# Side-chain swaps in a nanobody against a winged helix-turn-helix domain

The target is a winged helix-turn-helix DNA-binding domain.

Target sequence: MNRSLIKKLWKLGDKQFIDYALSCARLTLRERETVQYLLFDGLTQEQAAEKMDISTRGLQGLWSCSVEKILLVPGTIPYINSL

Starting nanobody, numbered sequentially along the chain: QVQLVESGGSLVQPGGSLRLSCAASGRTSILKAMGWFRQAPGKEREFVAAIFLGGPPINYADSAKGRFTLSRDNTKNTVYLQMNSLKPDDTAVYYCAAARSPRGMDLPERYNYWGQGTQVTVSS

The predicted pose of the binder on its target:
Amino acid sequence: MNRSLIKKLWKLGDKQFIDYALSCARLTLRERETVQYLLFDGLTQEQAAEKMDISTRGLQGLWSCSVEKILLVPGTIPYINSL
Amino acid sequence: QVQLVESGGSLVQPGGSLRLSCAASGRTSILKAMGWFRQAPGKEREFVAAIFLGGPPINYADSAKGRFTLSRDNTKNTVYLQMNSLKPDDTAVYYCAAARSPRGMDLPERYNYWGQGTQVTVSS
Repeated sequence: MNRSLIKKLWKLGDKQFIDYALSCARLTLRERETVQYLLFDGLTQEQAAEKMDISTRGLQGLWSCSVEKILLVPGTIPYINSL
Repeated sequence: QVQLVESGGSLVQPGGSLRLSCAASGRTSILKAMGWFRQAPGKEREFVAAIFLGGPPINYADSAKGRFTLSRDNTKNTVYLQMNSLKPDDTAVYYCAAARSPRGMDLPERYNYWGQGTQVTVSS
């Protein structure tokens, strides 16, 4: 899975680029919440799952789908590789 | 070594349009971002717009959104700033800048190469 790429984007990438990618990614409402908690608010997966009243496994599924959608946005993988 | 040469600055009436060009030469393959900054007398250098050379995203300052369009040619060695609906507040020296990293495209300290600037004057 592409979690190492999204981790690099989160640690090294600009907020402005991340906002661009999110605007294009067609995330569901639940996926948008997951991204907000994990990327912007800095919560652990366990903390985010608790806030969303879902299992950690359910949260991990939402995160995995979110990551795939974000990485498919045009320019994202080339941007990460340029970091 | 990379050199940047701006052109297209001139005197223009409010409401007018102007197109700035920036040509990069030298070892341009190392460049990952190019952009425009401006500096009015007595003010700090201000971000205008920048483009990631490897993909679609273009960042604009709030003051530029809706009025300015940044573009590039197919070779990625020349960028253009189309400026429409110009206001006296847009009067400044406009600097082209280029960076070896796409991080912090709105931050002047992240840019490795700078042009000498081109004057844009918008007067009533």

Every structure and binding outcome described here is a computed prediction, not a measurement.

## Round 1: P102W

Pro102, in the binder's CDR3 loop, rests against the target's Tyr79 and Ser82. Is P102W predicted to weaken binding?

Yes, it is, and the starting design stays. The variant has no reliable placement on the target, so its contacts cannot be read. Proline is compact and stiffens a loop, and tryptophan may both crowd this spot and remove that restraint.

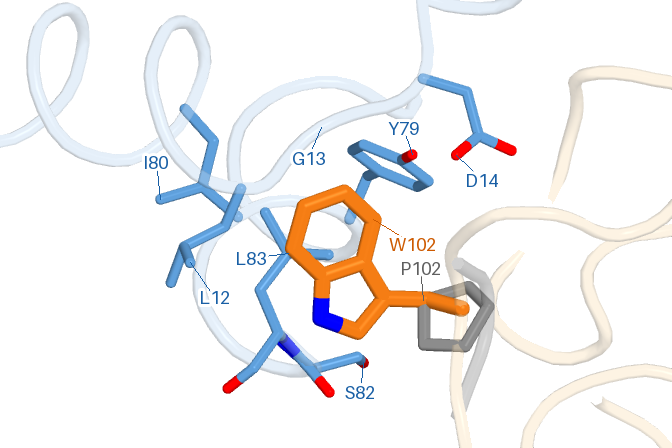
P102W laid onto the earlier design's pose, with the old side chain gray, the new one orange and target residues including Tyr79, Ser82 and Leu83 blue. Dashes in these pictures mark polar contacts in a single prediction; some don't hold up in repeat predictions, and the text doesn't count them.

## Round 2: P56D

Pro56, in the binder's CDR2, touches the target's Pro74. In which direction does P56D push predicted binding?

Downward, so Pro56 is kept. No convincing bound arrangement emerges. Two proline rings make a small nonpolar contact, which a charged, strongly hydrated aspartate probably cannot replace.

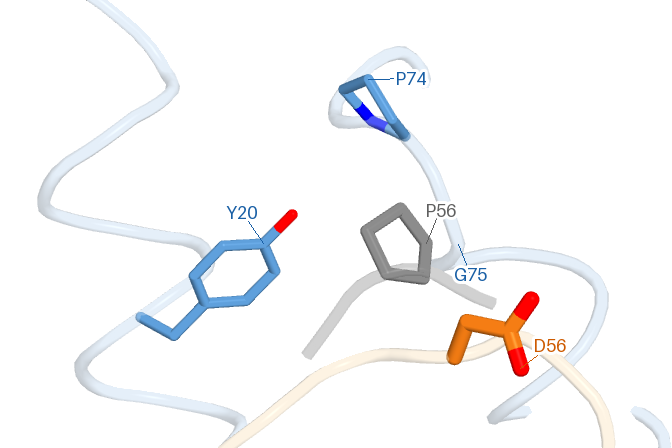
P56D beside the target's Tyr20, Pro74 and Gly75.

## Round 3: G54N and G55A

In CDR2, the binder's Gly54 grazes the target's Pro78, and Gly55 just reaches the target's Gly75. What is the expected affinity change with G54N and G55A together?

A decrease, and both swaps are dropped. The model no longer settles on how the proteins meet. Glycine permits tight turns and close approach, so added side chains may disturb the loop, though either swap could be responsible.

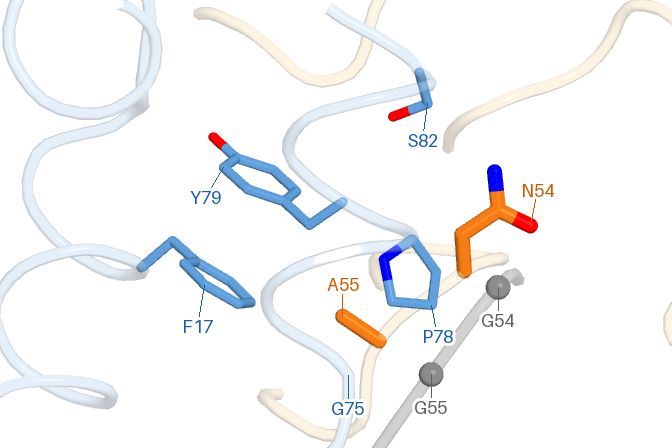
G54N and G55A near the target's Gly75, Pro78 and Tyr79.

## Round 4: P102K

Lysine replaces the binder's Pro102, which lies against the target's helical Tyr79 and Ser82. Does P102K weaken modelled binding?

Yes, and proline stays. The variant's position on the target is uncertain. Lysine and tryptophan differ greatly, yet both fare worse, which suggests that the site benefits from proline's small size or rigidity.

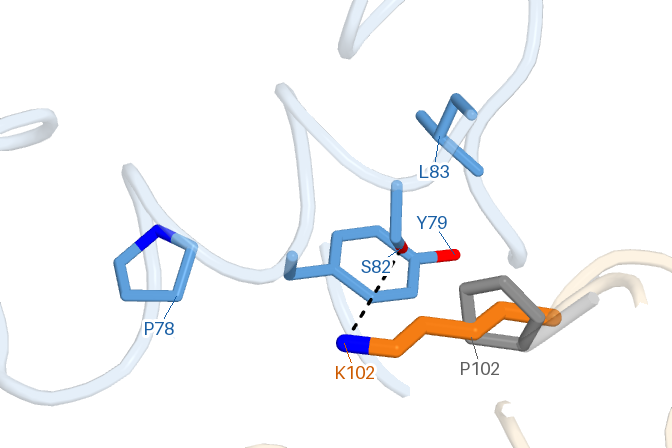
P102K with the target's Pro78, Tyr79, Ser82 and Leu83.

## Round 5: P57F and G104Y

The binder's Pro57, in CDR2, meets the target's Phe17 and Tyr20. Its Gly104, in CDR3, makes a backbone hydrogen bond to the target's Asp14. Which way do P57F and G104Y push predicted binding?

Upward, and this variant becomes the best design so far. Phe57 keeps both aromatic partners and also reaches the target's Gln16. Tyr104 preserves the backbone bond and now lies against Asp14 as well. A phenyl ring plausibly covers the aromatic patch more fully than proline does, but the gain cannot be assigned to either swap alone.

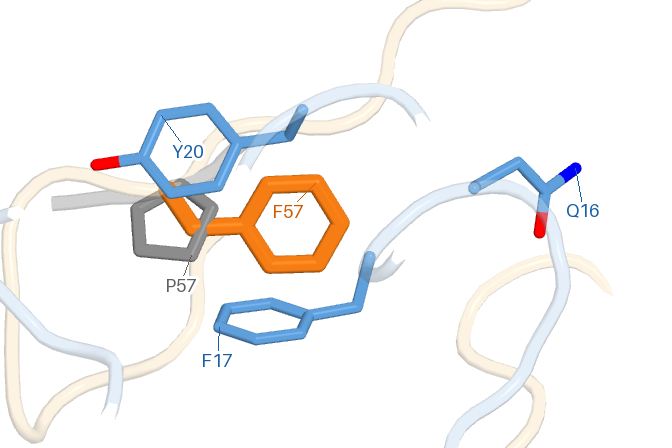
P57F beside the target's Gln16, Phe17 and Tyr20.

## Round 6: F52W

In the best design so far, Phe52 of CDR2 sits against the target's Gly75, Pro78 and Tyr79. What is the expected affinity change for the F52W variant?

A decrease, so Phe52 remains. The complex is too uncertain to show what tryptophan touches. Glycine, proline and tyrosine can offer a largely nonpolar seat for a flat ring, and the larger indole may not fit it.

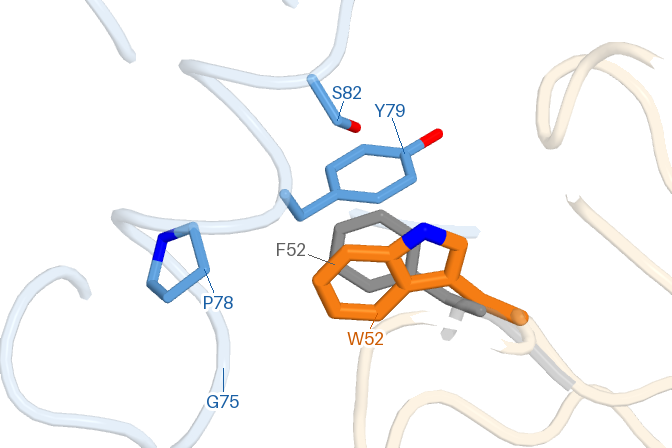
F52W with the target's Gly75, Pro78, Tyr79 and Ser82.

## Round 7: F57I and D106S

The binder's Phe57 covers the target's Gln16, Phe17 and Tyr20, while Asp106 in CDR3 hydrogen-bonds to that same Gln16. Do F57I and D106S weaken predicted binding?

Yes, greatly, and the pair is discarded. No dependable binding mode remains. Isoleucine is hydrophobic, but it branches next to the backbone and has no flat face to offer the target's rings. The loss of the aspartate's bond could also matter, and this round cannot separate the two.

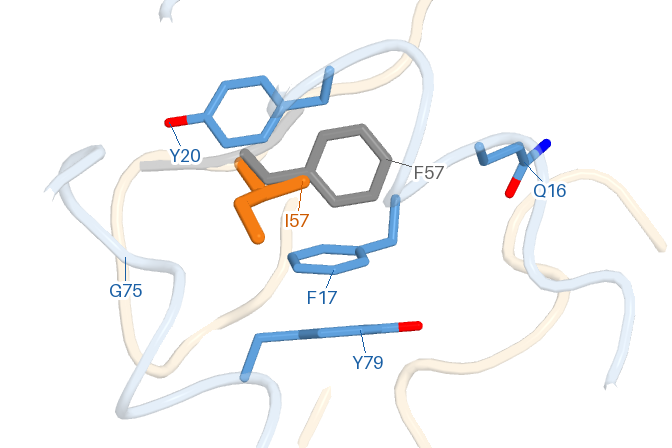
F57I near the target's Gln16, Phe17 and Tyr20.

## Round 8: F52M and R103W

The binder's Phe52 contacts the target's Gly75, Pro78 and Tyr79. Arg103, in CDR3, lies along the target's Leu12 and Leu83 and hydrogen-bonds to the Leu12 backbone. In which direction do F52M and R103W push computed binding?

Steeply downward, so neither is kept. The nanobody cannot be placed with any assurance. Methionine trades a rigid ring for a flexible chain, and tryptophan lacks arginine's slender reach and charged tip. Either change might account for the loss.

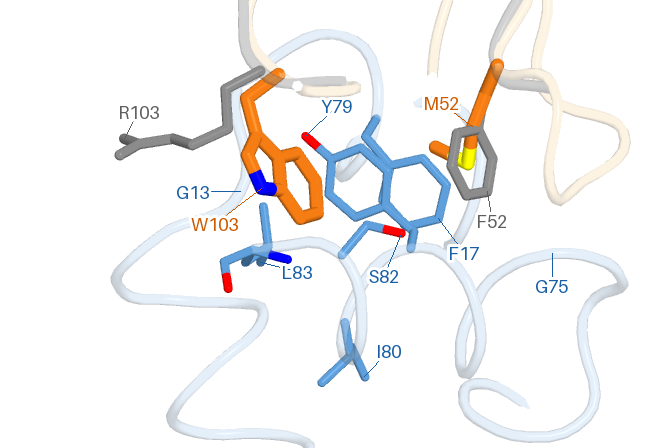
R103W and F52M laid onto the earlier design's pose, near the target's Gly13, Gly75, Tyr79 and Leu83.

## Round 9: F52L

Leucine takes the place of the binder's Phe52, whose ring meets the target's Gly75, Pro78 and Tyr79. What affinity change is expected for F52L?

A large decrease, and phenylalanine stays. The prediction gives no clear bound pose. Because this swap comes alone, it suggests that hydrophobicity is not enough here and that the ring's flatness and reach matter.

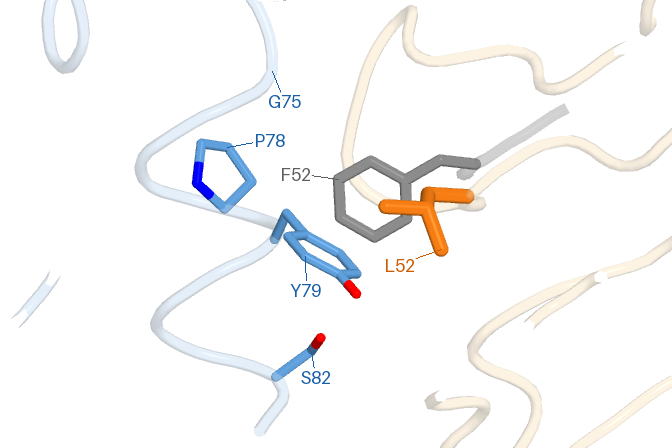
F52L beside the target's Gly75, Pro78, Tyr79 and Ser82.

## Round 10: F57V and P102S

The binder's Phe57 touches the target's Gln16, Phe17 and Tyr20, and its Pro102 touches the target's Tyr79 and Ser82. Are F57V and P102S predicted to weaken binding?

Yes, by a wide margin, and both are dropped. The model finds no trustworthy fit. Valine may cover too little of the aromatic patch, and serine may loosen CDR3. Both ideas agree with earlier rounds, though neither swap is isolated.

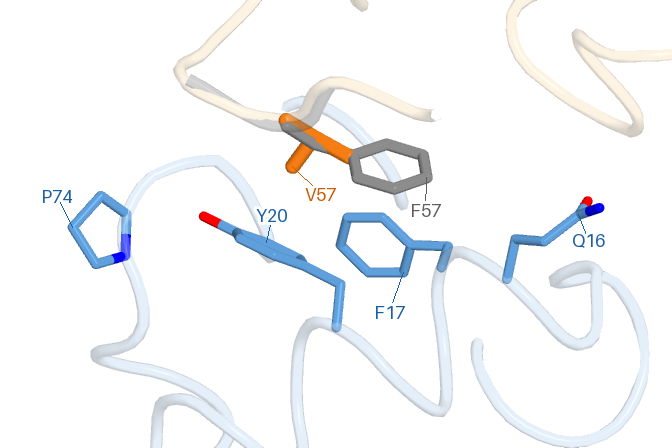
F57V laid onto the earlier design's pose, with the target's Gln16, Phe17, Tyr20 and Pro74.

## Round 11: A33S

Ala33, in the binder's CDR1, has no consistent contact with the target. In which direction does A33S push predicted binding?

Sharply upward, and Ser33 joins Phe57 and Tyr104 in the best design so far. Serine makes no lasting target contact either. Elsewhere, the binder's Asn59 loses a hydrogen bond to the target's Gln16, and its Tyr104 stops leaning on the target's Asp14, though that backbone bond survives. The contacts do not explain the gain. The new hydroxyl might support the binding loops from within, but that is conjecture.

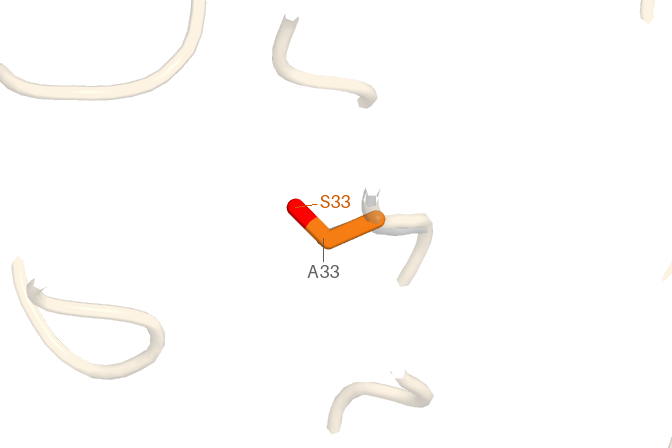
A33S in the binder, with no target residue close enough to be drawn.

## Round 12: P102I and R103K

The binder's Pro102 rests on the target's Tyr79 and Ser82. Its neighbour Arg103 touches the target's Leu12 and Leu83 and bonds to the Leu12 backbone. What is the expected affinity change with P102I and R103K?

A large decrease, so both original residues stay. Ile102 keeps proline's partners and adds Leu83. Lys103 retains only Leu83, losing both the hydrogen bond and the packing at Leu12. Lysine preserves the charge, so those contacts probably depend on arginine's length and broad guanidinium group. Their loss is a plausible cause, although removing proline may also contribute.

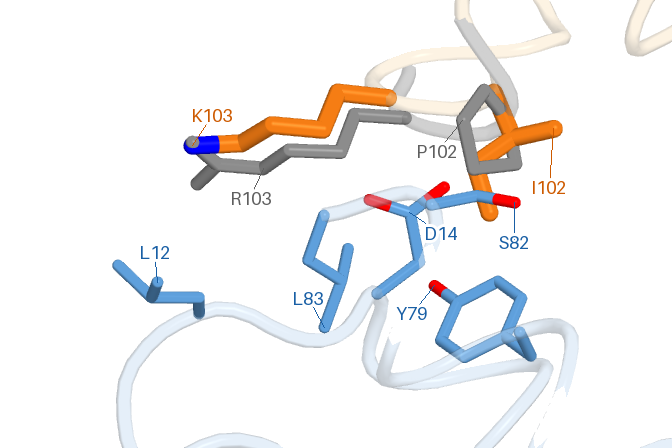
P102I and R103K with the target's Leu12, Asp14, Tyr79, Ser82 and Leu83.

## Round 13: F52W and Y104H

The binder's Phe52 lies on the target's Gly75, Pro78 and Tyr79, and its Tyr104 makes a backbone hydrogen bond to the target's Asp14. Do F52W and Y104H weaken modelled binding?

Yes, severely, and neither is carried forward. The variant has no well-defined place on the target. Tryptophan is a likely contributor, since it fares worse alone in round 6. Histidine could in principle keep a backbone bond, but its own effect is unknown.

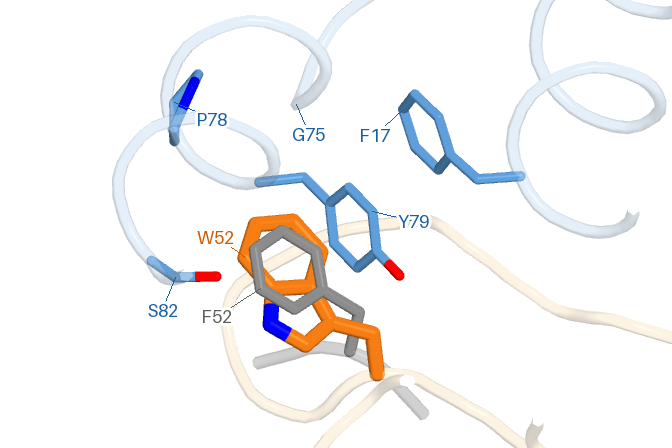
F52W near the target's Phe17, Gly75, Pro78 and Tyr79.

## Round 14: F52S

Serine replaces the binder's Phe52 opposite the target's Gly75, Pro78 and Tyr79. Which way does F52S push computed binding?

Far downward, and the best design so far is unchanged. No credible complex is predicted. A short polar side chain probably leaves bare the surface that the ring covers.

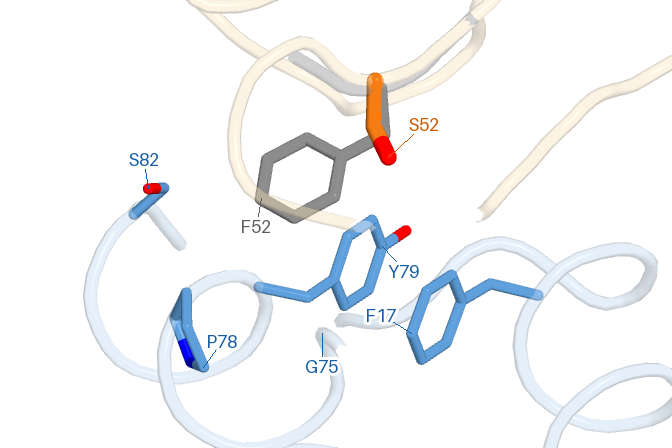
F52S laid onto the earlier design's pose, near the target's Gly75, Pro78 and Tyr79.

## Round 15: D106S

In the best design so far, the binder's Asp106 no longer holds a regular contact with the target. What is the expected affinity change for the D106S variant?

An increase, and the swap is kept. Ser106 has no stable target contact either, so the contacts offer no explanation. Removing a negative charge from a loop that binds the target's acidic Asp14 might help. The result also points to F57I as the likelier cause of the loss in round 7, although that earlier design has Ala33 and an Asp106 that still bonds to the target.

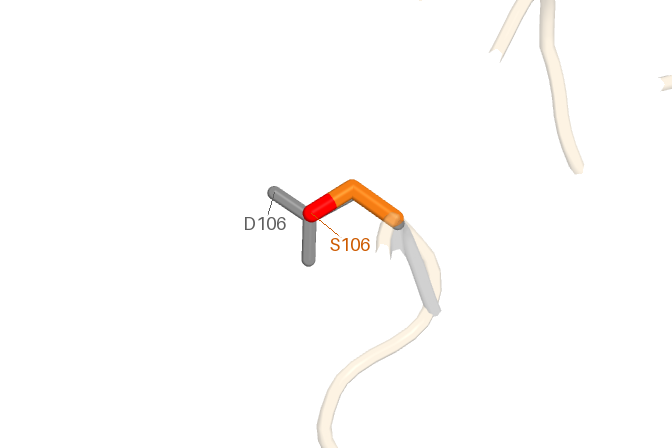
D106S in the binder, with no target residue near enough to appear.

## Round 16: F52E

Glutamate replaces the binder's Phe52, which still touches the target's Gly75, Pro78 and Tyr79. Is F52E predicted to weaken binding?

Yes, greatly, so Phe52 is retained. How the variant would sit on the target is unresolved. Burying a carboxylate costs hydration, and these target residues offer no positive charge in return, which probably compounds the loss of the ring.

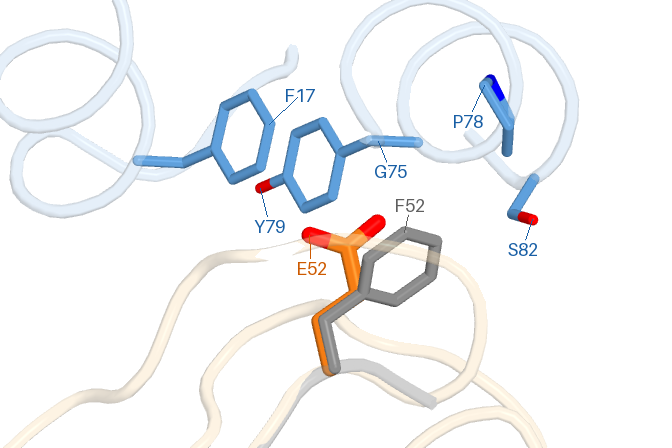
F52E laid onto the earlier design's pose, near the target's Gly75, Pro78 and Tyr79.

## The design with A33S, P57F, G104Y and D106S

The best design overall comes from round 15. It is predicted to bind far better than the starting nanobody, with moderate confidence in the modelled interface.

Final sequence: QVQLVESGGSLVQPGGSLRLSCAASGRTSILKSMGWFRQAPGKEREFVAAIFLGGPFINYADSAKGRFTLSRDNTKNTVYLQMNSLKPDDTAVYYCAAARSPRYMSLPERYNYWGQGTQVTVSS

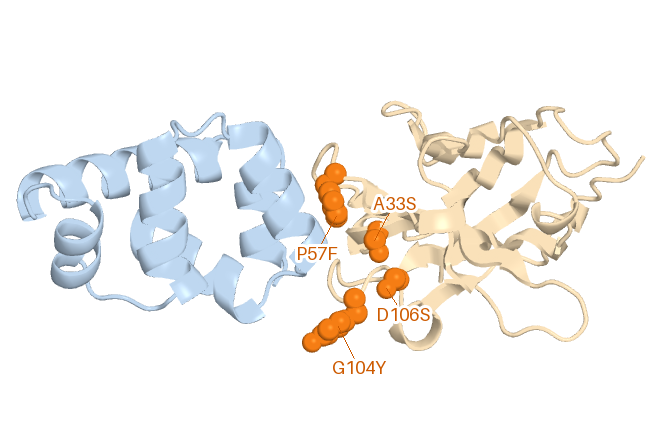
The whole final complex, with the target pale blue, the binder pale orange and the side chains that differ from the start as orange spheres.

## What this target wants from a binder

In CDR2, the predictions favor phenylalanine at position 52, against the target's Gly75, Pro78 and Tyr79. Larger, aliphatic, small polar and acidic replacements all fare worse. They also favor designs with Phe57 over the target's Gln16, Phe17 and Tyr20, though that evidence comes from paired swaps. Nearby, the binder's Pro56 meets the target's Pro74, and its Asn59 rests against the target's Gln16.

In CDR3, the predictions favor a compact Pro102 against the target's Tyr79 and Ser82, and Arg103 spanning the target's Leu12 and Leu83 with a hydrogen bond to the Leu12 backbone. The binder's Tyr104 and Met105 hold the target's Asp14 through backbone bonds, and Lys32 in CDR1 adds a contact with the target's Ser82.

Serine is favored at binder positions 33 and 106, even without steady contact with the target. The predictions argue against replacing Phe52 or Pro102 and against aspartate at 56. Less certainly, they disfavor isoleucine or valine at 57, giving up Arg103, and adding side chains at both Gly54 and Gly55.